# Fitting a helical minibinder to an archaeal mobile domain

A binder at this site had to cover exposed hydrophobic side chains while accommodating the charged and polar groups around them. Burying the first kind is generally favorable, whereas burying the second costs hydration that new interactions must repay. The target was a PEP-utilising enzyme mobile domain-containing protein from Archaea, and the binder was a 94-residue minibinder. All structures here were computed, and every binding outcome was inferred from them without any measurement.

Target sequence: MKANKIIQSGMCVCPGTARGFIRFFRQNERYGKEDIVVMESWLTQQVMAAKGAGALLSKTGGLTSHASIIARELQIPAIVSVDIQSLEKSQEVIVEAEEEQITIL

Starting binder: SEEERERVRRNSPLALRILKYFVLDLLEMTDDPEKAEEYRREYEEMREELERELPKARTREEFRRVLERMGEEFEGAPVNGELAELMIRLFFDD

Predicted starting complex, target first:
């Protein structure tokens, strides 16, 4: 049995678990629960625009940033300061925010 | 409708917080002191207007008009139509 690839990275800013497919954030798109949205910038307006996503993963950001407060208000599982280099569009992943862990399936 | 009125009432405090955080993001991104002062002044005016006008709104359209009027009055901040539309989507869609 082969082990899934595990990325242990980042800081949880909103708890939760989600399974879905990697999509990179783009302005003016709508997202659903099967989307794991990856962002390079952690901004209030981007978190608002990603409402509906199963989880958010951001290259930048911190626990006390304003975007993190919004993510918690919207109850969207989120990890910030993630090493996103190995994530690719359409990969199926499991995000476990409290564990700060992304499992590539 | 009654549901719209409830959503407006329930989400008005969140709208004020979103405005604040959006402006704080702008302040962190600008290093021009004249622009920073302009954003601060515009924020205070927008906050006061929202605090006065949002309790009067009873529908999605009234809520939208309050937000859109602010966008028209505060050209220097990107609180205009884009932020208003995102708030409407946040509060009334999905």
């Amino acid at each position: 049995m082969k082990a899934n690839k595990i990325i242990q990275s980042g800081m949880c800013v909103c708890p939760g678990t989600a399974r879905g497919f990697i999509r990179f954030f783009r302005q003016n798109e709508r997202y659903g629960k099967e989307d794991i949205v990856v962002m390079e910038s952690w901004l209030t307006q981007q978190v608002m625009a990603a409402k509906g996503a199963g989880a958010l993963l951001s290259k930048t950001g911190g626990l006390t940033s304003h975007a993190s407060i919004i993510a918690r208000e919207l109850q969207i599982p989120a990890i910030v300061s993630v090493d996103i280099q190995s994530l690719e569009k359409s990969q199926e992943v499991i995000v476990e925010a409290e564990e700060e862990q992304i499992t590539i399936l | 409708s009654e549901e719209e009125r409830e959503r407006v009432r329930r989400n008005s405090p969140l709208a004020l917080r979103i405005l604040k955080y959006f402006v704080l993001d702008l302040l962190e991104m600008t290093d021009d002191p004249e622009k920073a002062e302009e954003y601060r002044r515009e924020y205070e005016e927008m906050r006061e207007e929202l605090e006065r006008e949002l309790p009067k709104a009873r529908t999605r359209e009234e809520f939208r008009r309050v937000l859109e009027r602010m966008g028209e009055e505060f050209e220097g901040a990107p609180v205009n139509g884009e932020l208003a539309e995102l708030m409407i989507r946040l509060f009334f869609d999905d």

Binder helix 1 ran across the target's T44, Q45, M48, H66, I69, I70 and E73. Helix 4 and the tail after it shared Q45 and M48 and also reached Q27, R30, A49, K51 and L74. A script chose the changes, all in the binder. Each variant was built on and compared with the template, meaning the best design up to that point.

## The end of helix 4

The first variant combined R60Y, at a helix 3 position with no steady target contact, and L90V. L90 had rested against the target's K51 and L74, with a backbone hydrogen bond to K51. The pair was predicted to strengthen binding greatly and became the template. V90 kept that bond and packed against M48 and L74, while Y60 made no lasting contact. Elsewhere, binder D25 gained a hydrogen bond to target H66, L86 reached M48, and R89 bonded to the backbone of E29. The shorter valine may have let helix 4 settle better, though an indirect contribution from Y60 could not be excluded.

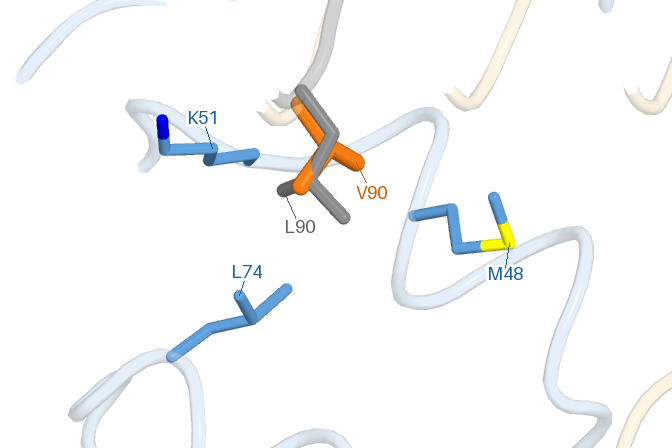
L90V beside target M48, K51 and L74, with the old side chain gray, the new one orange and target residues blue. Here and below, any dashes link polar atoms that lie close in one sampled model; the description keeps to bonds found in a majority of the models.

Next came R89Y with V90P. R89 had hydrogen-bonded to the target backbone at E29 and A49 while lying against the similarly charged R30, and V90 had occupied the M48–L74 patch. Predicted binding weakened sharply, and no reliable arrangement of the complex emerged. Proline lacks the amide hydrogen that a helix needs, and tyrosine cannot reproduce arginine's several hydrogen-bond donors, so either could have been responsible.

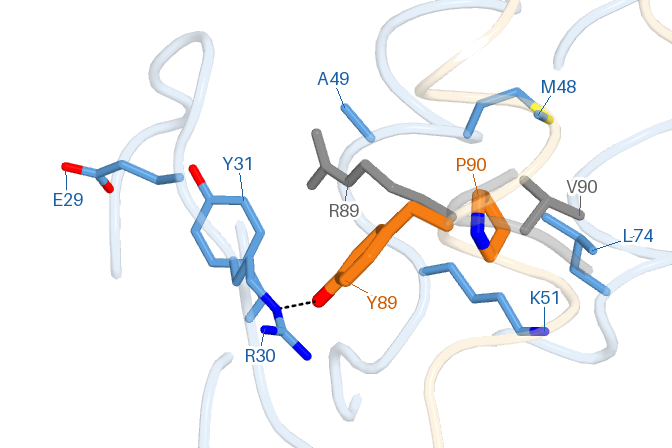
R89Y and V90P near target E29, R30, A49, K51 and L74.

R5E and R89E reversed two charges, one with no regular target partner and the other next to target R30. This variant was predicted to weaken binding severely, and the binder could not be placed with confidence. Glutamate might have attracted R30, but it cannot donate hydrogen bonds to backbone carbonyls. Losing those bonds was the likelier explanation, although R5E was not tested alone.

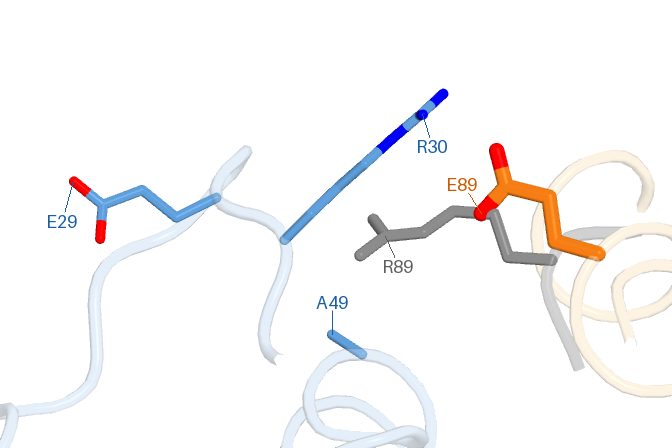
R89E with target E29, R30 and A49.

## Where the helices meet M48 and Q45

In helix 1, I18M and F22Y replaced residues that packed on the target's M48 and Q45, respectively. Together they were predicted to strengthen binding, and both were carried forward. M18 touched L74 as well as M48, Y22 stayed against Q45, and binder Y21 picked up T44. Methionine's longer, flexible chain plausibly spanned the hydrophobic patch better, and tyrosine's hydroxyl may have suited the polar surroundings of Q45.

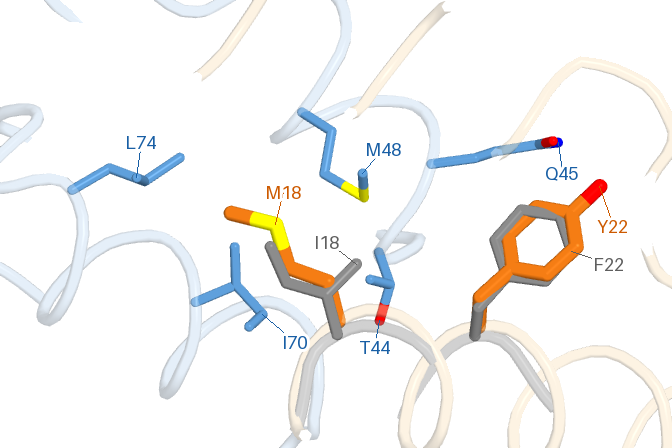
I18M and F22Y among target T44, Q45, M48, I70 and L74.

Y22Q removed the ring lying on target Q45, and L24T shortened the side chain against H66. The prediction was for weaker binding. Q22 added a hydrogen bond to Q45 and T24 still touched H66, but binder M18 lost L74. One solvent-exposed hydrogen bond probably did not repay the reduction in nonpolar surface.

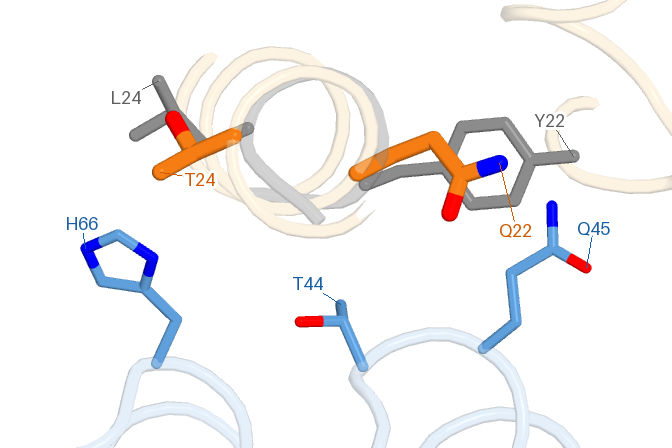
Y22Q and L24T facing target T44, Q45 and H66.

Y22F and V90L restored two starting residues, replacing the tyrosine on target Q45 and the valine against M48, K51 and L74. Binding was predicted to weaken substantially. Both replacements kept the same partners, and the only loss was binder R89's bond to the A49 backbone. Contacts alone hardly explained so large an effect. Leucine's extra bulk may have displaced neighboring R89, consistent with the first variant, but the missing hydroxyl at 22 could also have mattered.

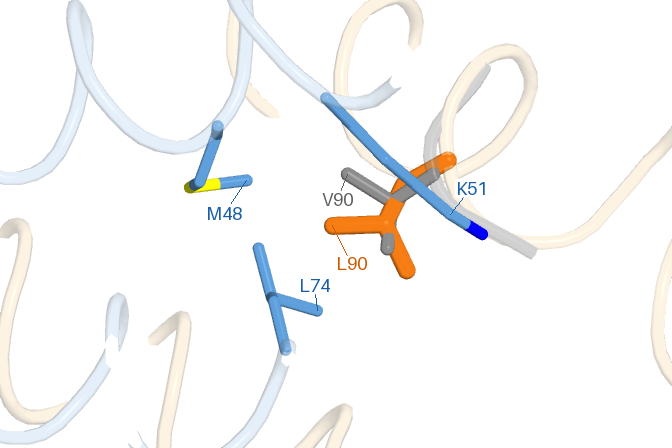
V90L against target M48, K51 and L74.

E28Y altered a helix 1 residue that only grazed target H66, while L83N altered a helix 4 residue packed on M48. A large weakening of binding was predicted, with no dependable docking geometry. Suspicion fell mainly on N83, since asparagine favors helices less than leucine and offers a polar amide to a nonpolar partner. The new tyrosine's share remained unknown.

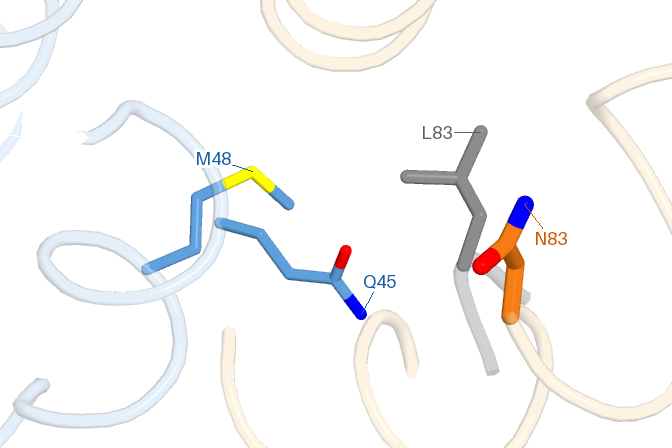
L83N near target Q45 and M48.

L24M and L86N exchanged two leucines, the first against target H66 and the second across Q45, M48 and A49. This combination was predicted to weaken binding. M24 retained H66, but N86 lost Q45, and binder R89 no longer bonded to the E29 backbone. Leucine at 86 may both have covered this surface and helped position the arginine one turn away.

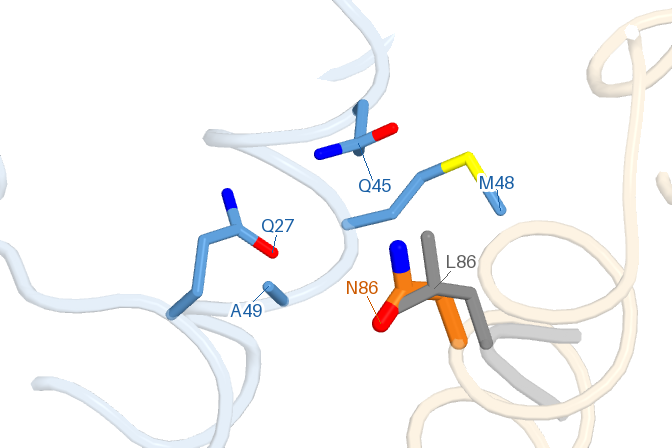
L86N beside target Q27, Q45, M48 and A49.

## The charged contacts at R30 and E73

R89V replaced the arginine bonded to the target's E29 and A49 backbone, and D93A removed the tail's salt bridge to R30. Modelled binding weakened. V89 merely brushed the nearby surface, A93 had no steady partner, and binder Y21 lost T44. Relieving the repulsion between two arginines apparently did not make up for the lost polar interactions.

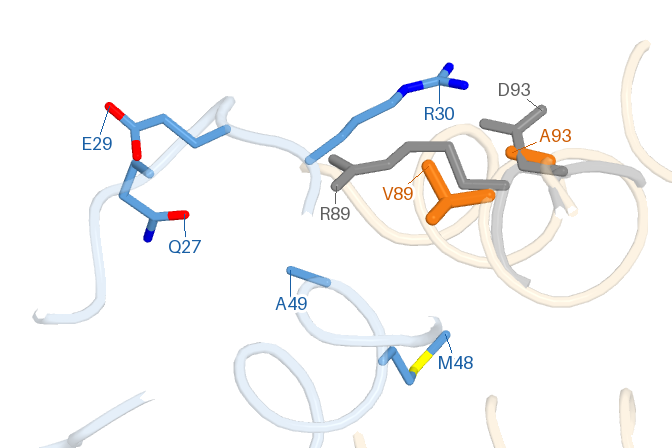
R89V and D93A near target E29, R30, M48 and A49.

R17K and M18P changed adjacent helix 1 residues, which had supplied a salt bridge to target E73 and packing on M48 and L74. They were predicted to weaken binding drastically, leaving the binder's position uncertain. Lysine preserved the charge, so a proline distorting the main contact helix was the more probable cause.

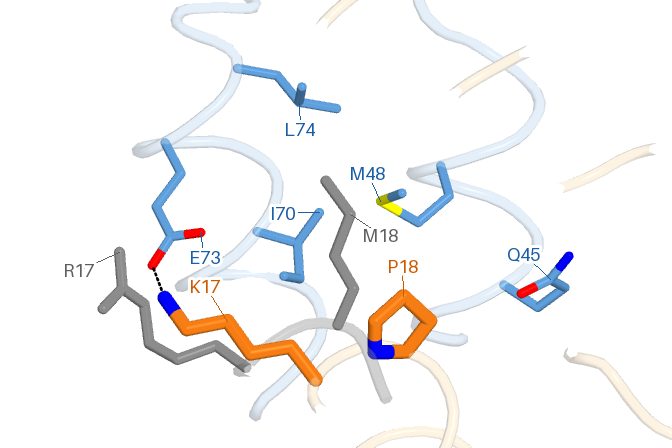
R17K and M18P near target M48, I70, E73 and L74.

## The H66 face and the opposite rim

Y21F removed the hydroxyl from a ring nestled among the target's T44, H66, I69 and I70. It came with P78L, in a binder loop that made no steady contact. Binding was predicted to strengthen, and this variant became the template. F21 kept all the same partners and L78 gained none, so the contacts offered no direct explanation. Phenylalanine may have avoided the cost of partly burying a hydroxyl beside the isoleucines, or L78 may have acted through the binder's fold.

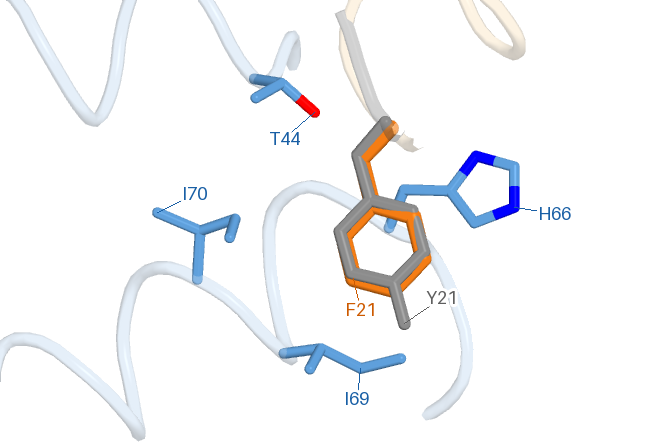
Y21F among target T44, H66, I69 and I70.

M29F changed the binder methionine resting on target L43, and R89L again replaced the arginine bonded to the target backbone. Here the calculation pointed to weaker binding. F29 still met L43, but L89 only packed on A49, and binder D25 lost its bond to H66. Hydrophobic contact at 89 seemed a poor substitute for hydrogen bonding, though the larger residue at 29 may also have disturbed helix 1.

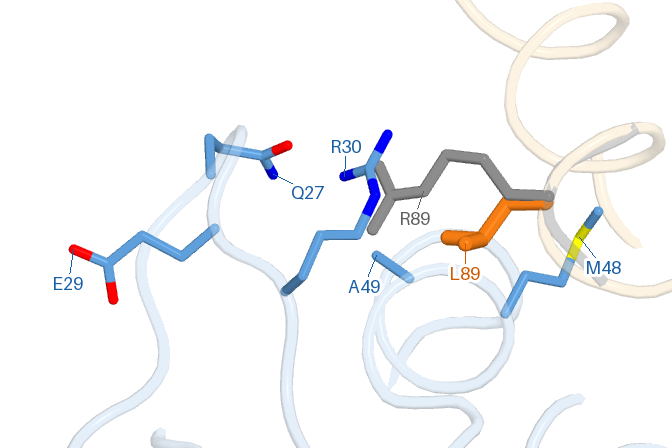
R89L beside target E29, R30, M48 and A49.

M18S shortened the side chain spanning target M48 and L74, while R89K kept a positive charge near the E29 and A49 backbone. The variant was predicted to weaken binding markedly. K89 preserved both backbone bonds, yet S18 reached only M48. The binder also lost D25's bond to H66, L83's packing on M48 and D93's salt bridge to R30. Such scattered losses suggested a shift of the whole interface, perhaps because serine left the hydrophobic center underfilled or because lysine held the rim differently.

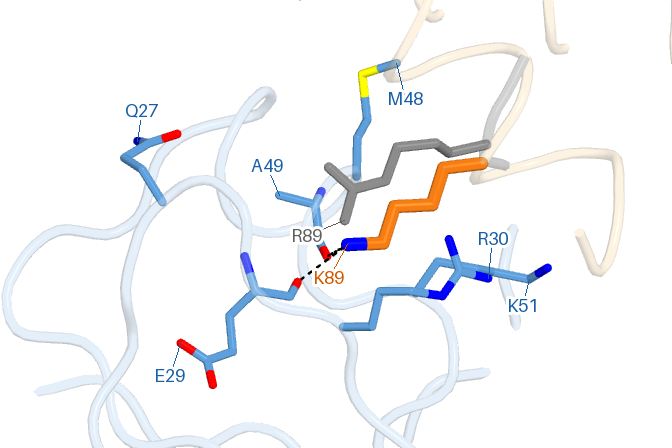
R89K with target E29, R30, A49 and K51.

R17N removed the charge paired with target E73, and L24E put an acid in place of the leucine on H66. Predicted binding weakened with this pair. E24 packed against H66 and hydrogen-bonded to it, whereas N17 made only glancing contact with I70. The new bond probably failed to offset the lost salt bridge, although glutamate could have carried its own desolvation cost.

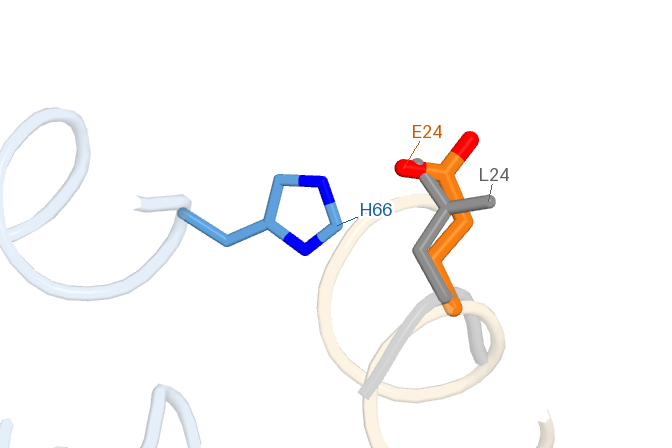
L24E next to target H66.

F21Y returned the hydroxyl to the ring among target T44, H66, I69 and I70, and M29I replaced the binder's contact with L43. The two were predicted to weaken binding. Y21 had the same partners as F21, but I29 no longer held L43. This agreed with a preference for phenylalanine at 21, without separating it from the shorter reach of isoleucine.

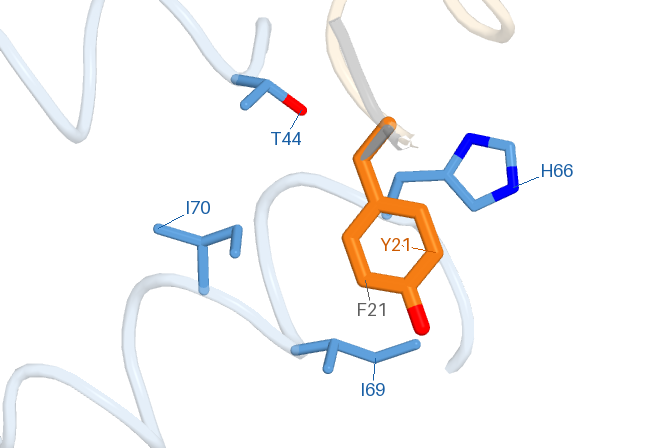
F21Y against target T44, H66, I69 and I70.

R89D substituted a short acid for the arginine bonded to target E29 and A49, and D93W replaced R30's salt-bridge partner with a large ring. The expected effect was to weaken binding. W93 spread over the target's R30, Y31 and G52, but D89 found no steady partner and binder D25 lost its bond to H66. Extra packing at the tail seemingly could not replace the polar network.

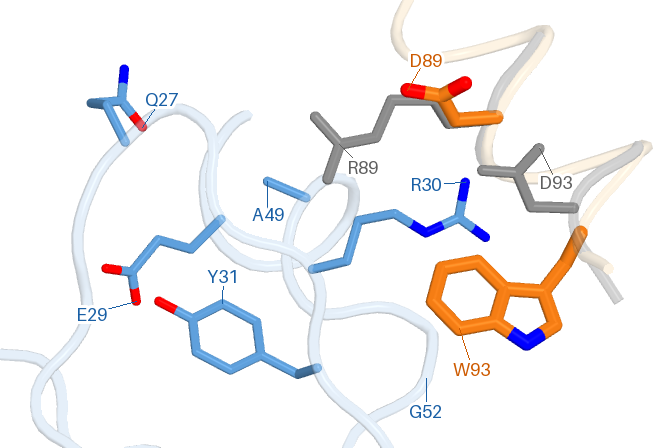
R89D and D93W near target E29, R30, Y31, A49 and G52.

## What the site favored

The best design was the template carrying I18M, Y21F, F22Y, R60Y, P78L and L90V. It had a confidently modelled interface and was predicted to bind far more strongly than the starting binder.

Final binder: SEEERERVRRNSPLALRMLKFYVLDLLEMTDDPEKAEEYRREYEEMREELERELPKARTYEEFRRVLERMGEEFEGALVNGELAELMIRVFFDD

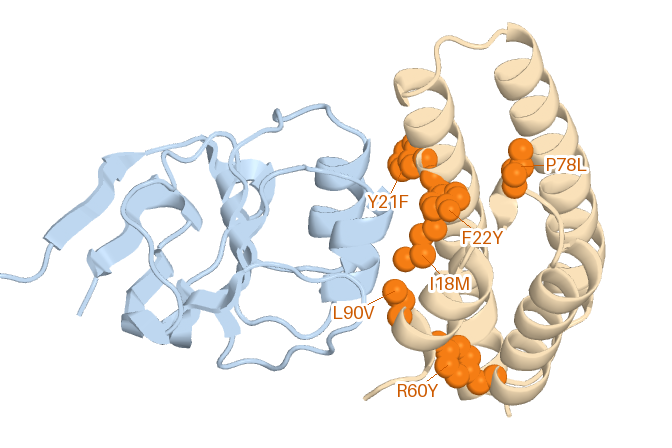
The whole final complex, with the target pale blue, the binder pale orange and side chains that differ from the start as orange spheres.

Because changes came in pairs, individual preferences remained inferences. The predictions favored a hydrophobic center around target M48 and L74, covered by a long, flexible M18, a compact V90 and leucines at 83 and 86. Along helix 1 they favored phenylalanine at 21 against I69 and I70, tyrosine at 22 on Q45, leucine at 24 on H66 and methionine at 29 on L43.

Around that center, the favored binder paired R17 with target E73 and D93 with R30, while D25, never varied, hydrogen-bonded to T44 and H66. Position 89 appeared to need arginine's reach and hydrogen-bond donors for the E29 and A49 backbone, since every variant replacing it was predicted to bind more weakly despite removing the arginine from beside R30. The predictions argued against prolines in the contact helices, small polar residues on the hydrophobic patch, extra bulk at 90, and giving up established packing or salt bridges for a single new hydrogen bond.